# Mutations in a minibinder against a bacterial NYN domain-containing protein

Target sequence: MLKKKKQRIYAFIDSQNLNVSTQKFGWKMDWRKFRKFLKDKYGVTRAYLFIGYVPEMMEMYEFLHGLGYGVVLKPTLEMHRIPKDASIKLEGEDKKPVKGNVDADMVLWTMKEMPNYDKAVIVTGDGDFFTLIEYLKEQGRLHKLLTPNVHYSSLFKPFQKNIEQLGKYHRQLSYKSRKPTPK

Starting minibinder sequence: MVLSDDMSFDDLLERLKTASPDEIAQIISFALSQFRRRGLSPASARRFFERVDDVLEARPDWGYFVLQ

Co-folded model of the target and the binder:
Amino acid sequence: MLKKKKQRIYAFIDSQNLNVSTQKFGWKMDWRKFRKFLKDKYGVTRAYLFIGYVPEMMEMYEFLHGLGYGVVLKPTLEMHRIPKDASIKLEGEDKKPVKGNVDADMVLWTMKEMPNYDKAVIVTGDGDFFTLIEYLKEQGRLHKLLTPNVHYSSLFKPFQKNIEQLGKYHRQLSYKSRKPTPK
Amino acid sequence: MVLSDDMSFDDLLERLKTASPDEIAQIISFALSQFRRRGLSPASARRFFERVDDVLEARPDWGYFVLQ
Repeated sequence: MLKKKKQRIYAFIDSQNLNVSTQKFGWKMDWRKFRKFLKDKYGVTRAYLFIGYVPEMMEMYEFLHGLGYGVVLKPTLEMHRIPKDASIKLEGEDKKPVKGNVDADMVLWTMKEMPNYDKAVIVTGDGDFFTLIEYLKEQGRLHKLLTPNVHYSSLFKPFQKNIEQLGKYHRQLSYKSRKPTPK
Repeated sequence: MVLSDDMSFDDLLERLKTASPDEIAQIISFALSQFRRRGLSPASARRFFERVDDVLEARPDWGYFVLQ
């Protein structure tokens, strides 16, 4: 008797939104527990973390990769502002820091990986991902929208049946080794 | 940035060659809405985003590392 074919479920994770949001609510994600949670609860077969690249943090990125995450690192673009020929001066330009655009990378990866997955889990509370999530839902590809807390974008109302709030699982997902720091 | 419904996908790709990071995100989101609005197939959307990736990878100020 043939078994039903296993679904390929990919998670795409806005790590900065998750980190900021969980810390605002008084807890910190244990990334090992989160990878297992994604597999056990939602059947995630591959998980991508989207992070701005800081060269000093390479050991952390290797650690996350060792936990079973694909780690997509976006270098900051500000380091490309100055021309190689120092004799040329750009009049009027600002040294505005160019953030690594994790939003664009996450959308791009989600779209180009579509041949490789049947359903996607999107992990963010940021409304900038509305159009991606709407498209996935219309294509029958949205498995879950995991929001870090209750204060997710009001734009996500049409997705309420797919939403789960990660804050509900903070006891299962929290990093617990920290001792309180003195005030 | 002003984006209109009568722009072609080739127009969007051309804009990506010089777009700021915020503009790139706006162009990508706009393109997704146009695939929905025009009823274009998922295969057409995927091919467009492969072209987006090609345009951005040609920029000296774009890049990323992947640990897979």

All structures were computed, and every binding outcome is a prediction drawn from their interfaces, not a measurement.

## Step 1: D61Y and W62Q

Both mutations fell in a binder loop, where D61 grazed target L77 and H80, and W62 lay against target K74 and D105. Checked in silico, the pair looked like a major downgrade from the starting design, which remained the running best. No reliable pose emerged, so neither mutation could be singled out.

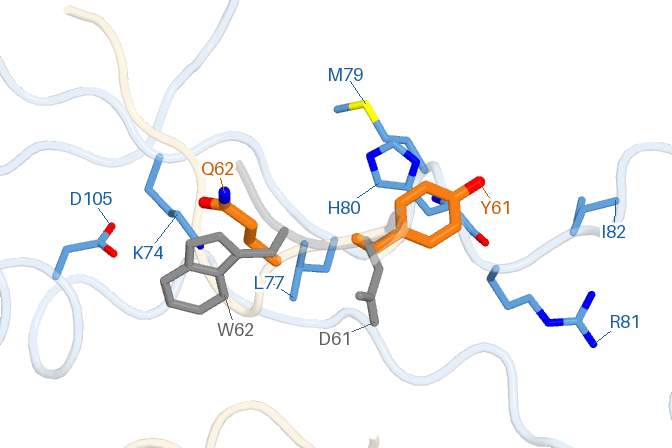
D61Y and W62Q overlaid on the earlier pose near target K74, L77, H80 and D105, with old side chains gray, new ones orange and target residues blue. Dashes in these pictures mark polar contacts in a single prediction; the text counts only contacts that most of the models share.

## Step 2: V66N

V66, in the binder's strand, rested on target W109. V66N weakened predicted binding and was dropped. Asparagine touched target W109 and V72, but binder Y64 lost target V72. A polar amide probably suited these nonpolar neighbors less well than valine, whose branched shape also favors strands.

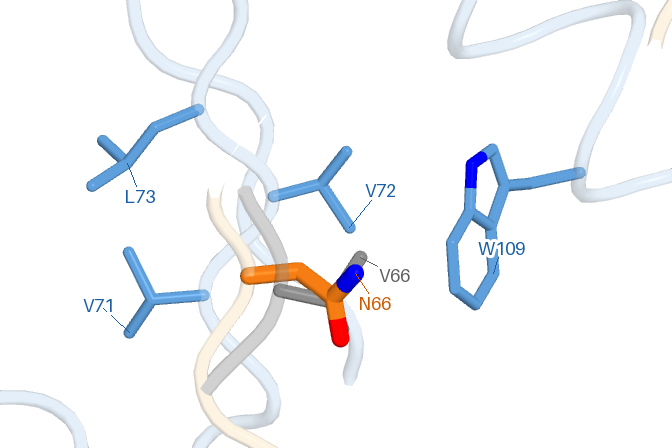
V66N with target V71, V72, L73 and W109.

## Step 3: S29V and F49A

S29, in the binder's second helix, brushed target D128 and T131; F49, in its third, covered target L108 and M111. The double mutant underperformed the running best in predicted binding and was set aside. V29 gained packing against target T131, but A49 kept only target M111. Removing the ring plausibly left a hydrophobic patch underfilled, although its effect was not isolated.

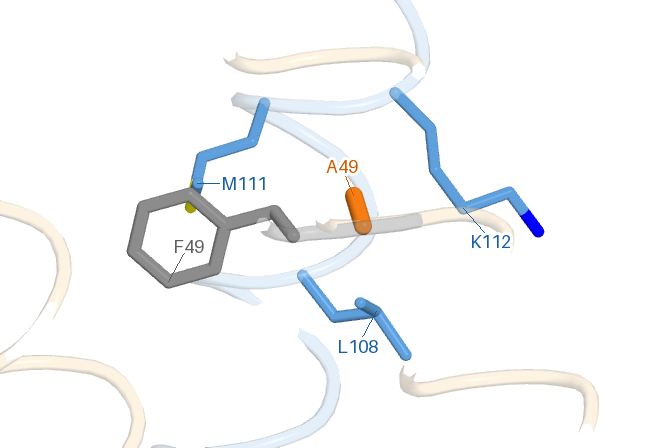
F49A with target L108, M111 and K112.

## Step 4: L32R

From the binder's second helix, L32 nestled among target M111, T131, L132 and Y135. With arginine swapped in, the design became a far weaker predicted binder and was discarded. The complex could not be modelled with confidence, probably because this largely nonpolar pocket could not accommodate a long, charged side chain.

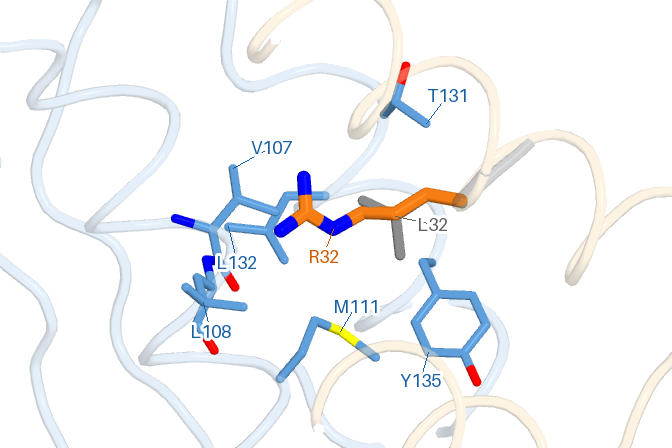
L32R overlaid on the earlier pose among target M111, T131, L132 and Y135.

## Step 5: S41K, V66L and L67R

Binder loop residue S41 skimmed target Y135, and V66 touched target W109. Binder L67 sat against target Y61, E62, H65 and V71, hydrogen-bonding to V71 backbone to backbone. In silico, the combination looked like a severe downgrade and was rejected. No dependable pose was found. Charge at the well-packed position 67 was a plausible but unproven cause.

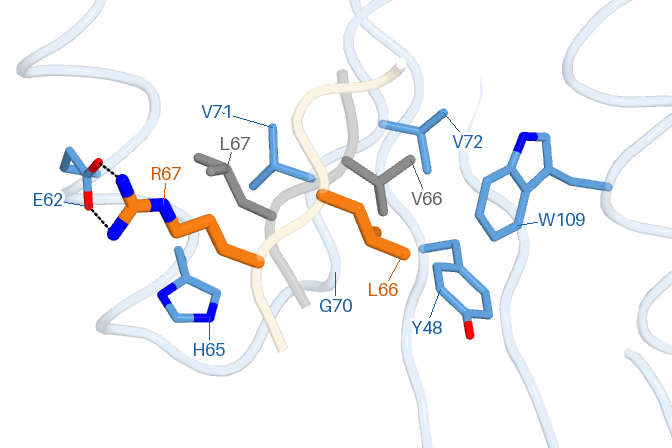
L67R and V66L with target E62, H65, V71, V72 and W109.

## Step 6: P21N

P21, in the binder's second helix, contacted target N101 and formed a backbone hydrogen bond with it. P21N strengthened predicted binding and entered the running best. Asparagine only grazed target K74, N101 and A104, but binder I24 and A25 now met target A104. Replacing the rigid proline may have let the helix settle closer.

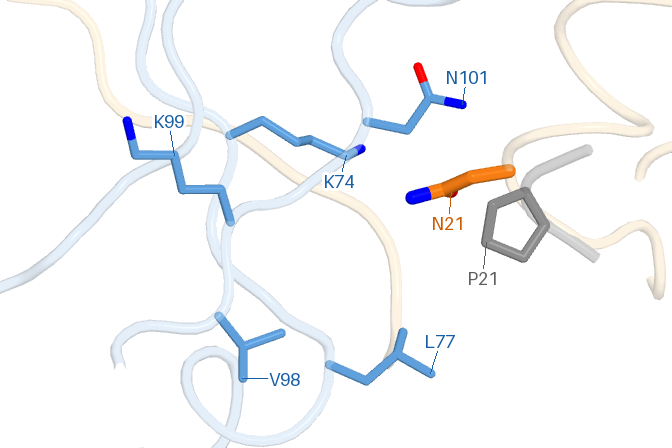
P21N with target K74, L77 and N101.

## Step 7: D22Q and R46M

In the binder's second helix, D22 hydrogen-bonded to target N101; in its third, R46 leaned on target P115. This variant roughly matched the running best in predicted binding and was not kept. Q22 lost the hydrogen bond, while M46 reached target M114 as well as P115. The effects may have been small or may have cancelled.

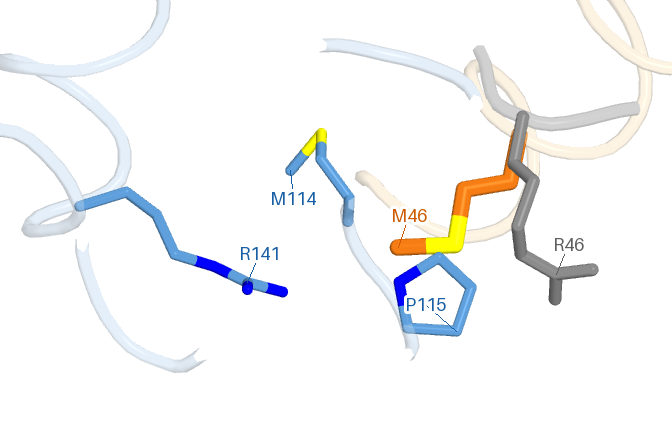
Binder R46M with target M114, P115 and R141.

## Step 8: F65M, V66K and L67M

Along the binder's strand, F65 contacted target Y53, L73 and P75, V66 touched target W109, and L67 occupied the site beside target V71. Swapping all three gave a much weaker predicted binder, which was discarded. Backbone pairing with target L73 and V71 survived, but M65 lost target P75 and M67 lost its packing on target V71. Pairing alone was apparently insufficient without well-fitting side chains.

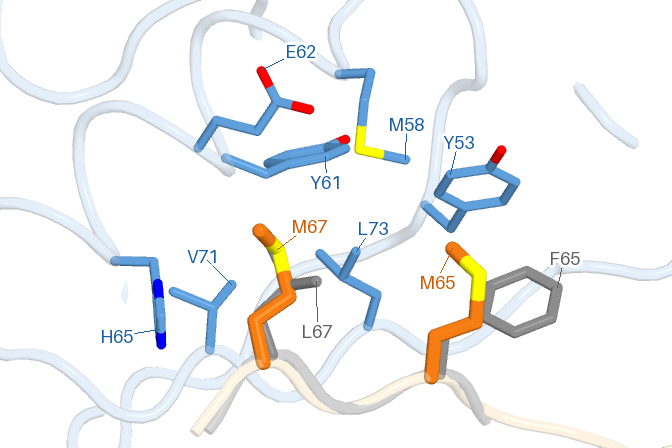
F65M and L67M with target Y53, Y61, H65, V71 and L73.

## Step 9: I24D, V66L and L67G

Binder I24 rested on target A104, V66 on target W109, and L67 against target Y61, E62, H65 and V71. Computationally, the set looked like a downgrade and was dropped. D24 formed a salt bridge with target K74. The strand slipped by one residue, so that L66 took over most of L67's contacts and its backbone pairing. This suggested a site that favored leucine, refilled at the cost of binder positions 64 and 66 leaving target W109.

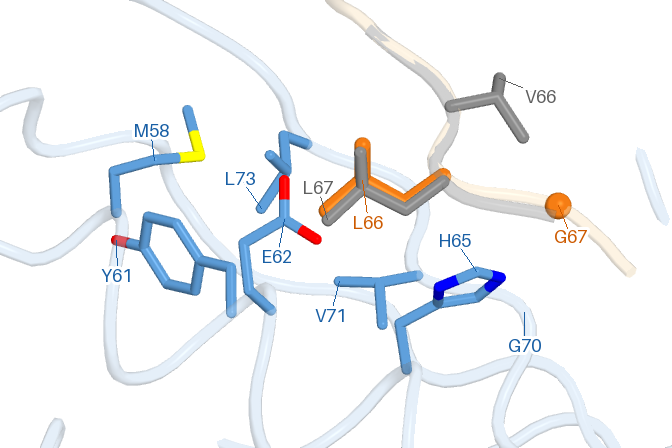
V66L and L67G with target Y61, E62, H65, V71 and L73.

## Step 10: L32V and R46Y

Binder L32 filled the pocket of target M111, T131, L132 and Y135, while binder R46 touched target P115. Together, the mutations improved predicted binding, and both joined the running best. V32 gave up target L132 but kept the pocket nonpolar. Y46 spread across target K112, M114 and P115, and binder Y64 gained a hydrogen bond to target W109. Broader packing may have helped, but neither mutation was tested alone.

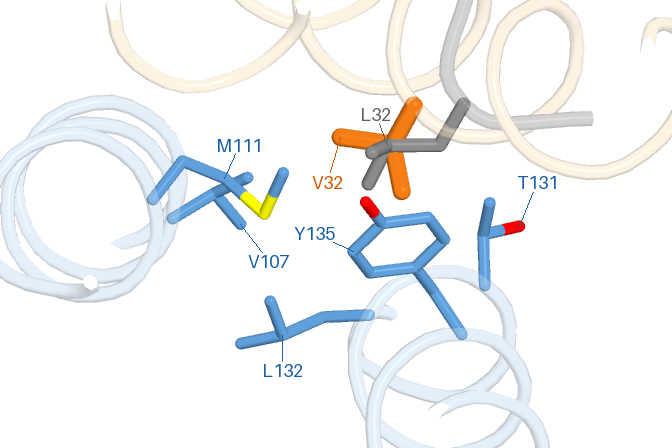
L32V with target M111, T131, L132 and Y135.

## Step 11: F35K, R36G and Y46E

In the binder's second helix, F35 brushed target Y135 and R36 formed salt bridges with target E134 and E138. Binder Y46 covered target K112, M114 and P115. The triple mutant fell far below the running best in predicted binding and was rejected. Neither K35 nor G36 held a lasting contact. New salt bridges, from binder E46 to target R141 and binder R37 to target E138, did not compensate. Glycine may also have destabilized the helix.

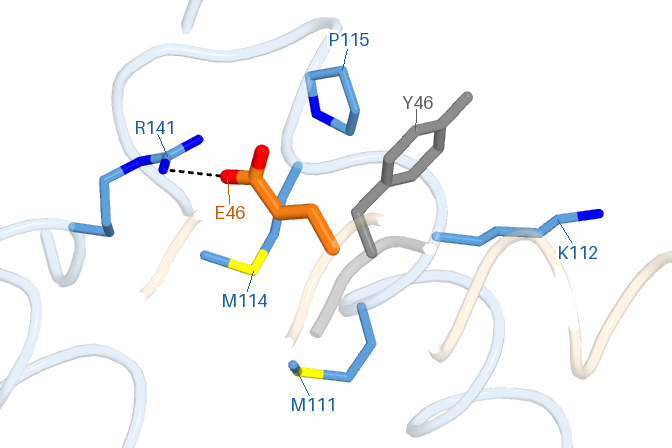
Y46E with target K112, M114, P115 and R141.

## Step 12: L16F

L16, in the binder's first helix, had no persistent contact with the target. With phenylalanine swapped in, the design was predicted to bind much like the running best, which was retained. F16 also stayed clear of the target, probably explaining the tolerance.

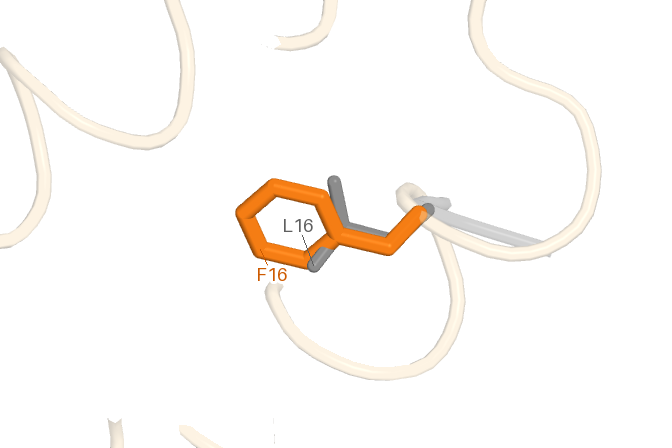
L16F, with no target residue near enough to draw.

## Step 13: D53W

D53, in the binder's third helix, formed a salt bridge with target K112. Checked in silico, D53W looked like a large downgrade and was discarded. Tryptophan lay against target L108, W109 and K112, but the salt bridge vanished, as did binder Y64's hydrogen bond to target W109. Charge complementarity seemed to matter more here than added bulk.

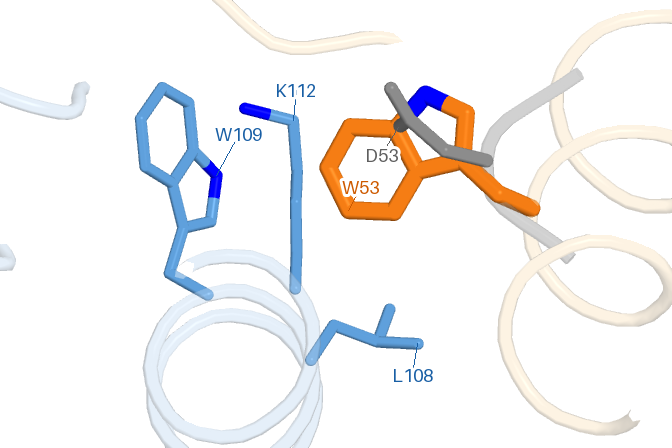
D53W with target L108, W109 and K112.

## Step 14: S33A, Y46V and W62L

Binder S33 grazed target T131, Y46 spanned target K112, M114 and P115, and W62 lay on target K74. These mutations strengthened predicted binding, and all three were carried forward. A33 remained peripheral, V46 kept target M114 and P115, and L62 moved to target L77. Binder F49 gained target K112 and binder Q68 gained target W109, although binder G63 and Y64 lost hydrogen bonds. Compact nonpolar residues may have fitted better, but individual contributions were unresolved.

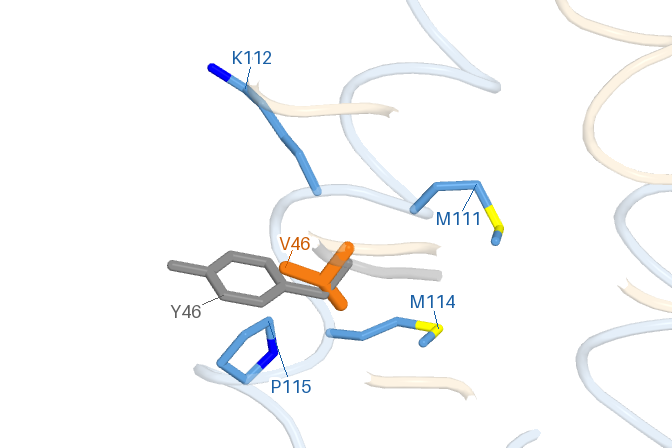
Y46V with target M111, K112, M114 and P115.

## Step 15: D22S, I24V and V66L

Binder D22 now formed a salt bridge with target R81, I24 skimmed target A104, and V66 sat against target V72 and W109. The variant greatly underperformed the running best in predicted binding and was dropped. S22 lost the salt bridge, while V24 remained marginal. L66 added target G70 and V71, but its neighbors F65 and Q68 lost target M58 and W109, respectively. The lost charge pair, a disturbed strand, or both could have been responsible.

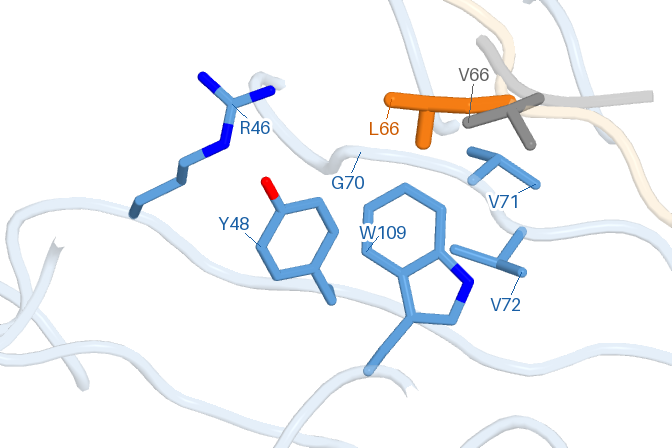
V66L with target G70, V71, V72 and W109.

## Step 16: A45S

A45, in the binder's third helix, lightly touched target M111 and Y135. Swapping in serine produced a far weaker predicted binder, which was rejected. S45 kept those light contacts, while binder V46 lost target M114 and binder F65 lost target M58. These changes hardly explained so large a drop; serine's polarity or lower helix propensity may have contributed.

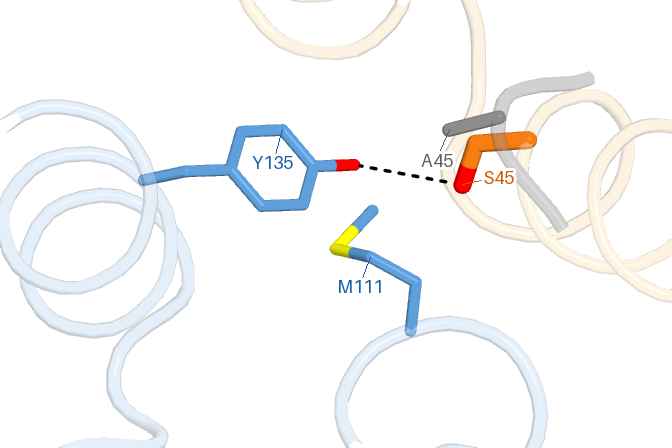
A45S with target M111 and Y135.

## Step 17: A25L, A33L and D61E

Binder A25 grazed target A104, A33 grazed target T131, and D61 brushed target T76 and H80. In silico, the combination looked neutral, and the running best was retained. L25 reached target D103, A104 and D128, E61 met target L77, and L33 stayed peripheral. Losses elsewhere, including binder Q68's contact with target W109, may have offset these gains.

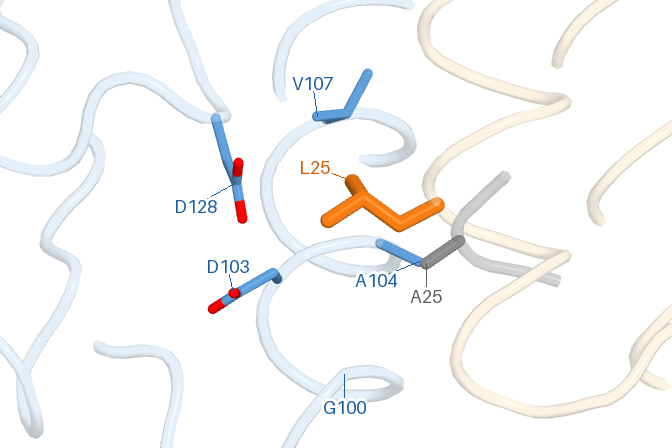
A25L with target D103, A104, V107 and D128.

## Step 18: I28F, R36K and L67E

Binder I28 rested on target A104 and V107, R36 paired with target E134 and E138, and L67 held the strand against target Y61, E62, H65 and V71. The mutations sharply weakened predicted binding and were discarded. The pose shifted: F28 kept its partners, K36 retained only target E138, and E67 lost all stable contact. Binder F65 also lost its backbone pairing with target L73. Placing glutamate in a largely nonpolar site beside target E62 may have dislodged the strand.

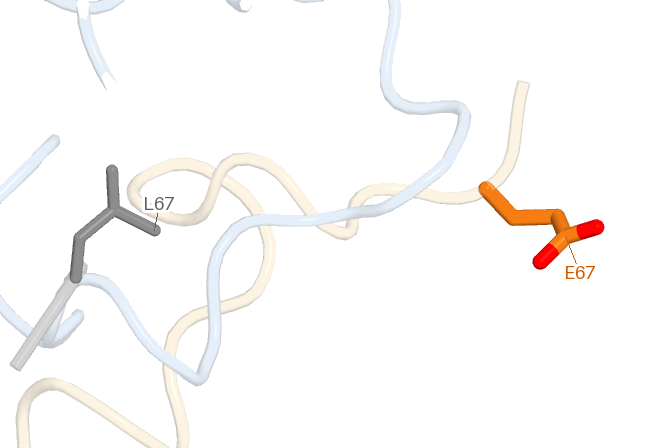
L67E, with the old binder overlaid on the new pose and no target residue near enough to draw.

## The resulting design and the target's preferences

The best design overall came from step 14 and differed from the start by P21N, L32V, S33A, R46V and W62L. Its interface was modelled with confidence, and it was predicted to bind far better than the starting design.

Final sequence: MVLSDDMSFDDLLERLKTASNDEIAQIISFAVAQFRRRGLSPASAVRFFERVDDVLEARPDLGYFVLQ

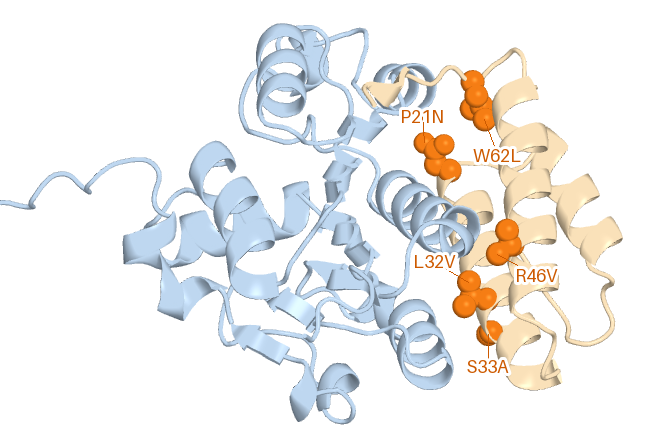
The whole final complex, with the target pale blue, the binder pale orange and side chains that differ from the start as orange spheres.

The predictions favored a hydrophobic helical face joined to a paired strand. Binder I28, V32, F49 and V52 covered the target surface running from A104 and V107 through L108 and M111 to T131 and Y135. Position 32 accepted leucine or valine but not arginine, and position 45 preferred alanine to serine. At the margins, the predictions favored asparagine over proline at binder position 21. The best design also placed compact nonpolar residues at 46, against target M114 and P115, and at 62, against target L77, though these were never tested singly.

In the strand, the predictions favored keeping binder F65 and L67 backbone-paired with target L73 and V71, with V66 against target V72 and W109. Every variant that altered these three positions fared worse, although only V66N was tested alone.

Charged residues were favored where they met opposite charges: binder D53 with target K112 and, on less direct evidence, binder R36 with target E134 and E138 and binder D22 with target R81. The predictions argued against putting charge into the hydrophobic sites, adding polarity at binder positions 45 or 66, and trading a salt bridge for bulk.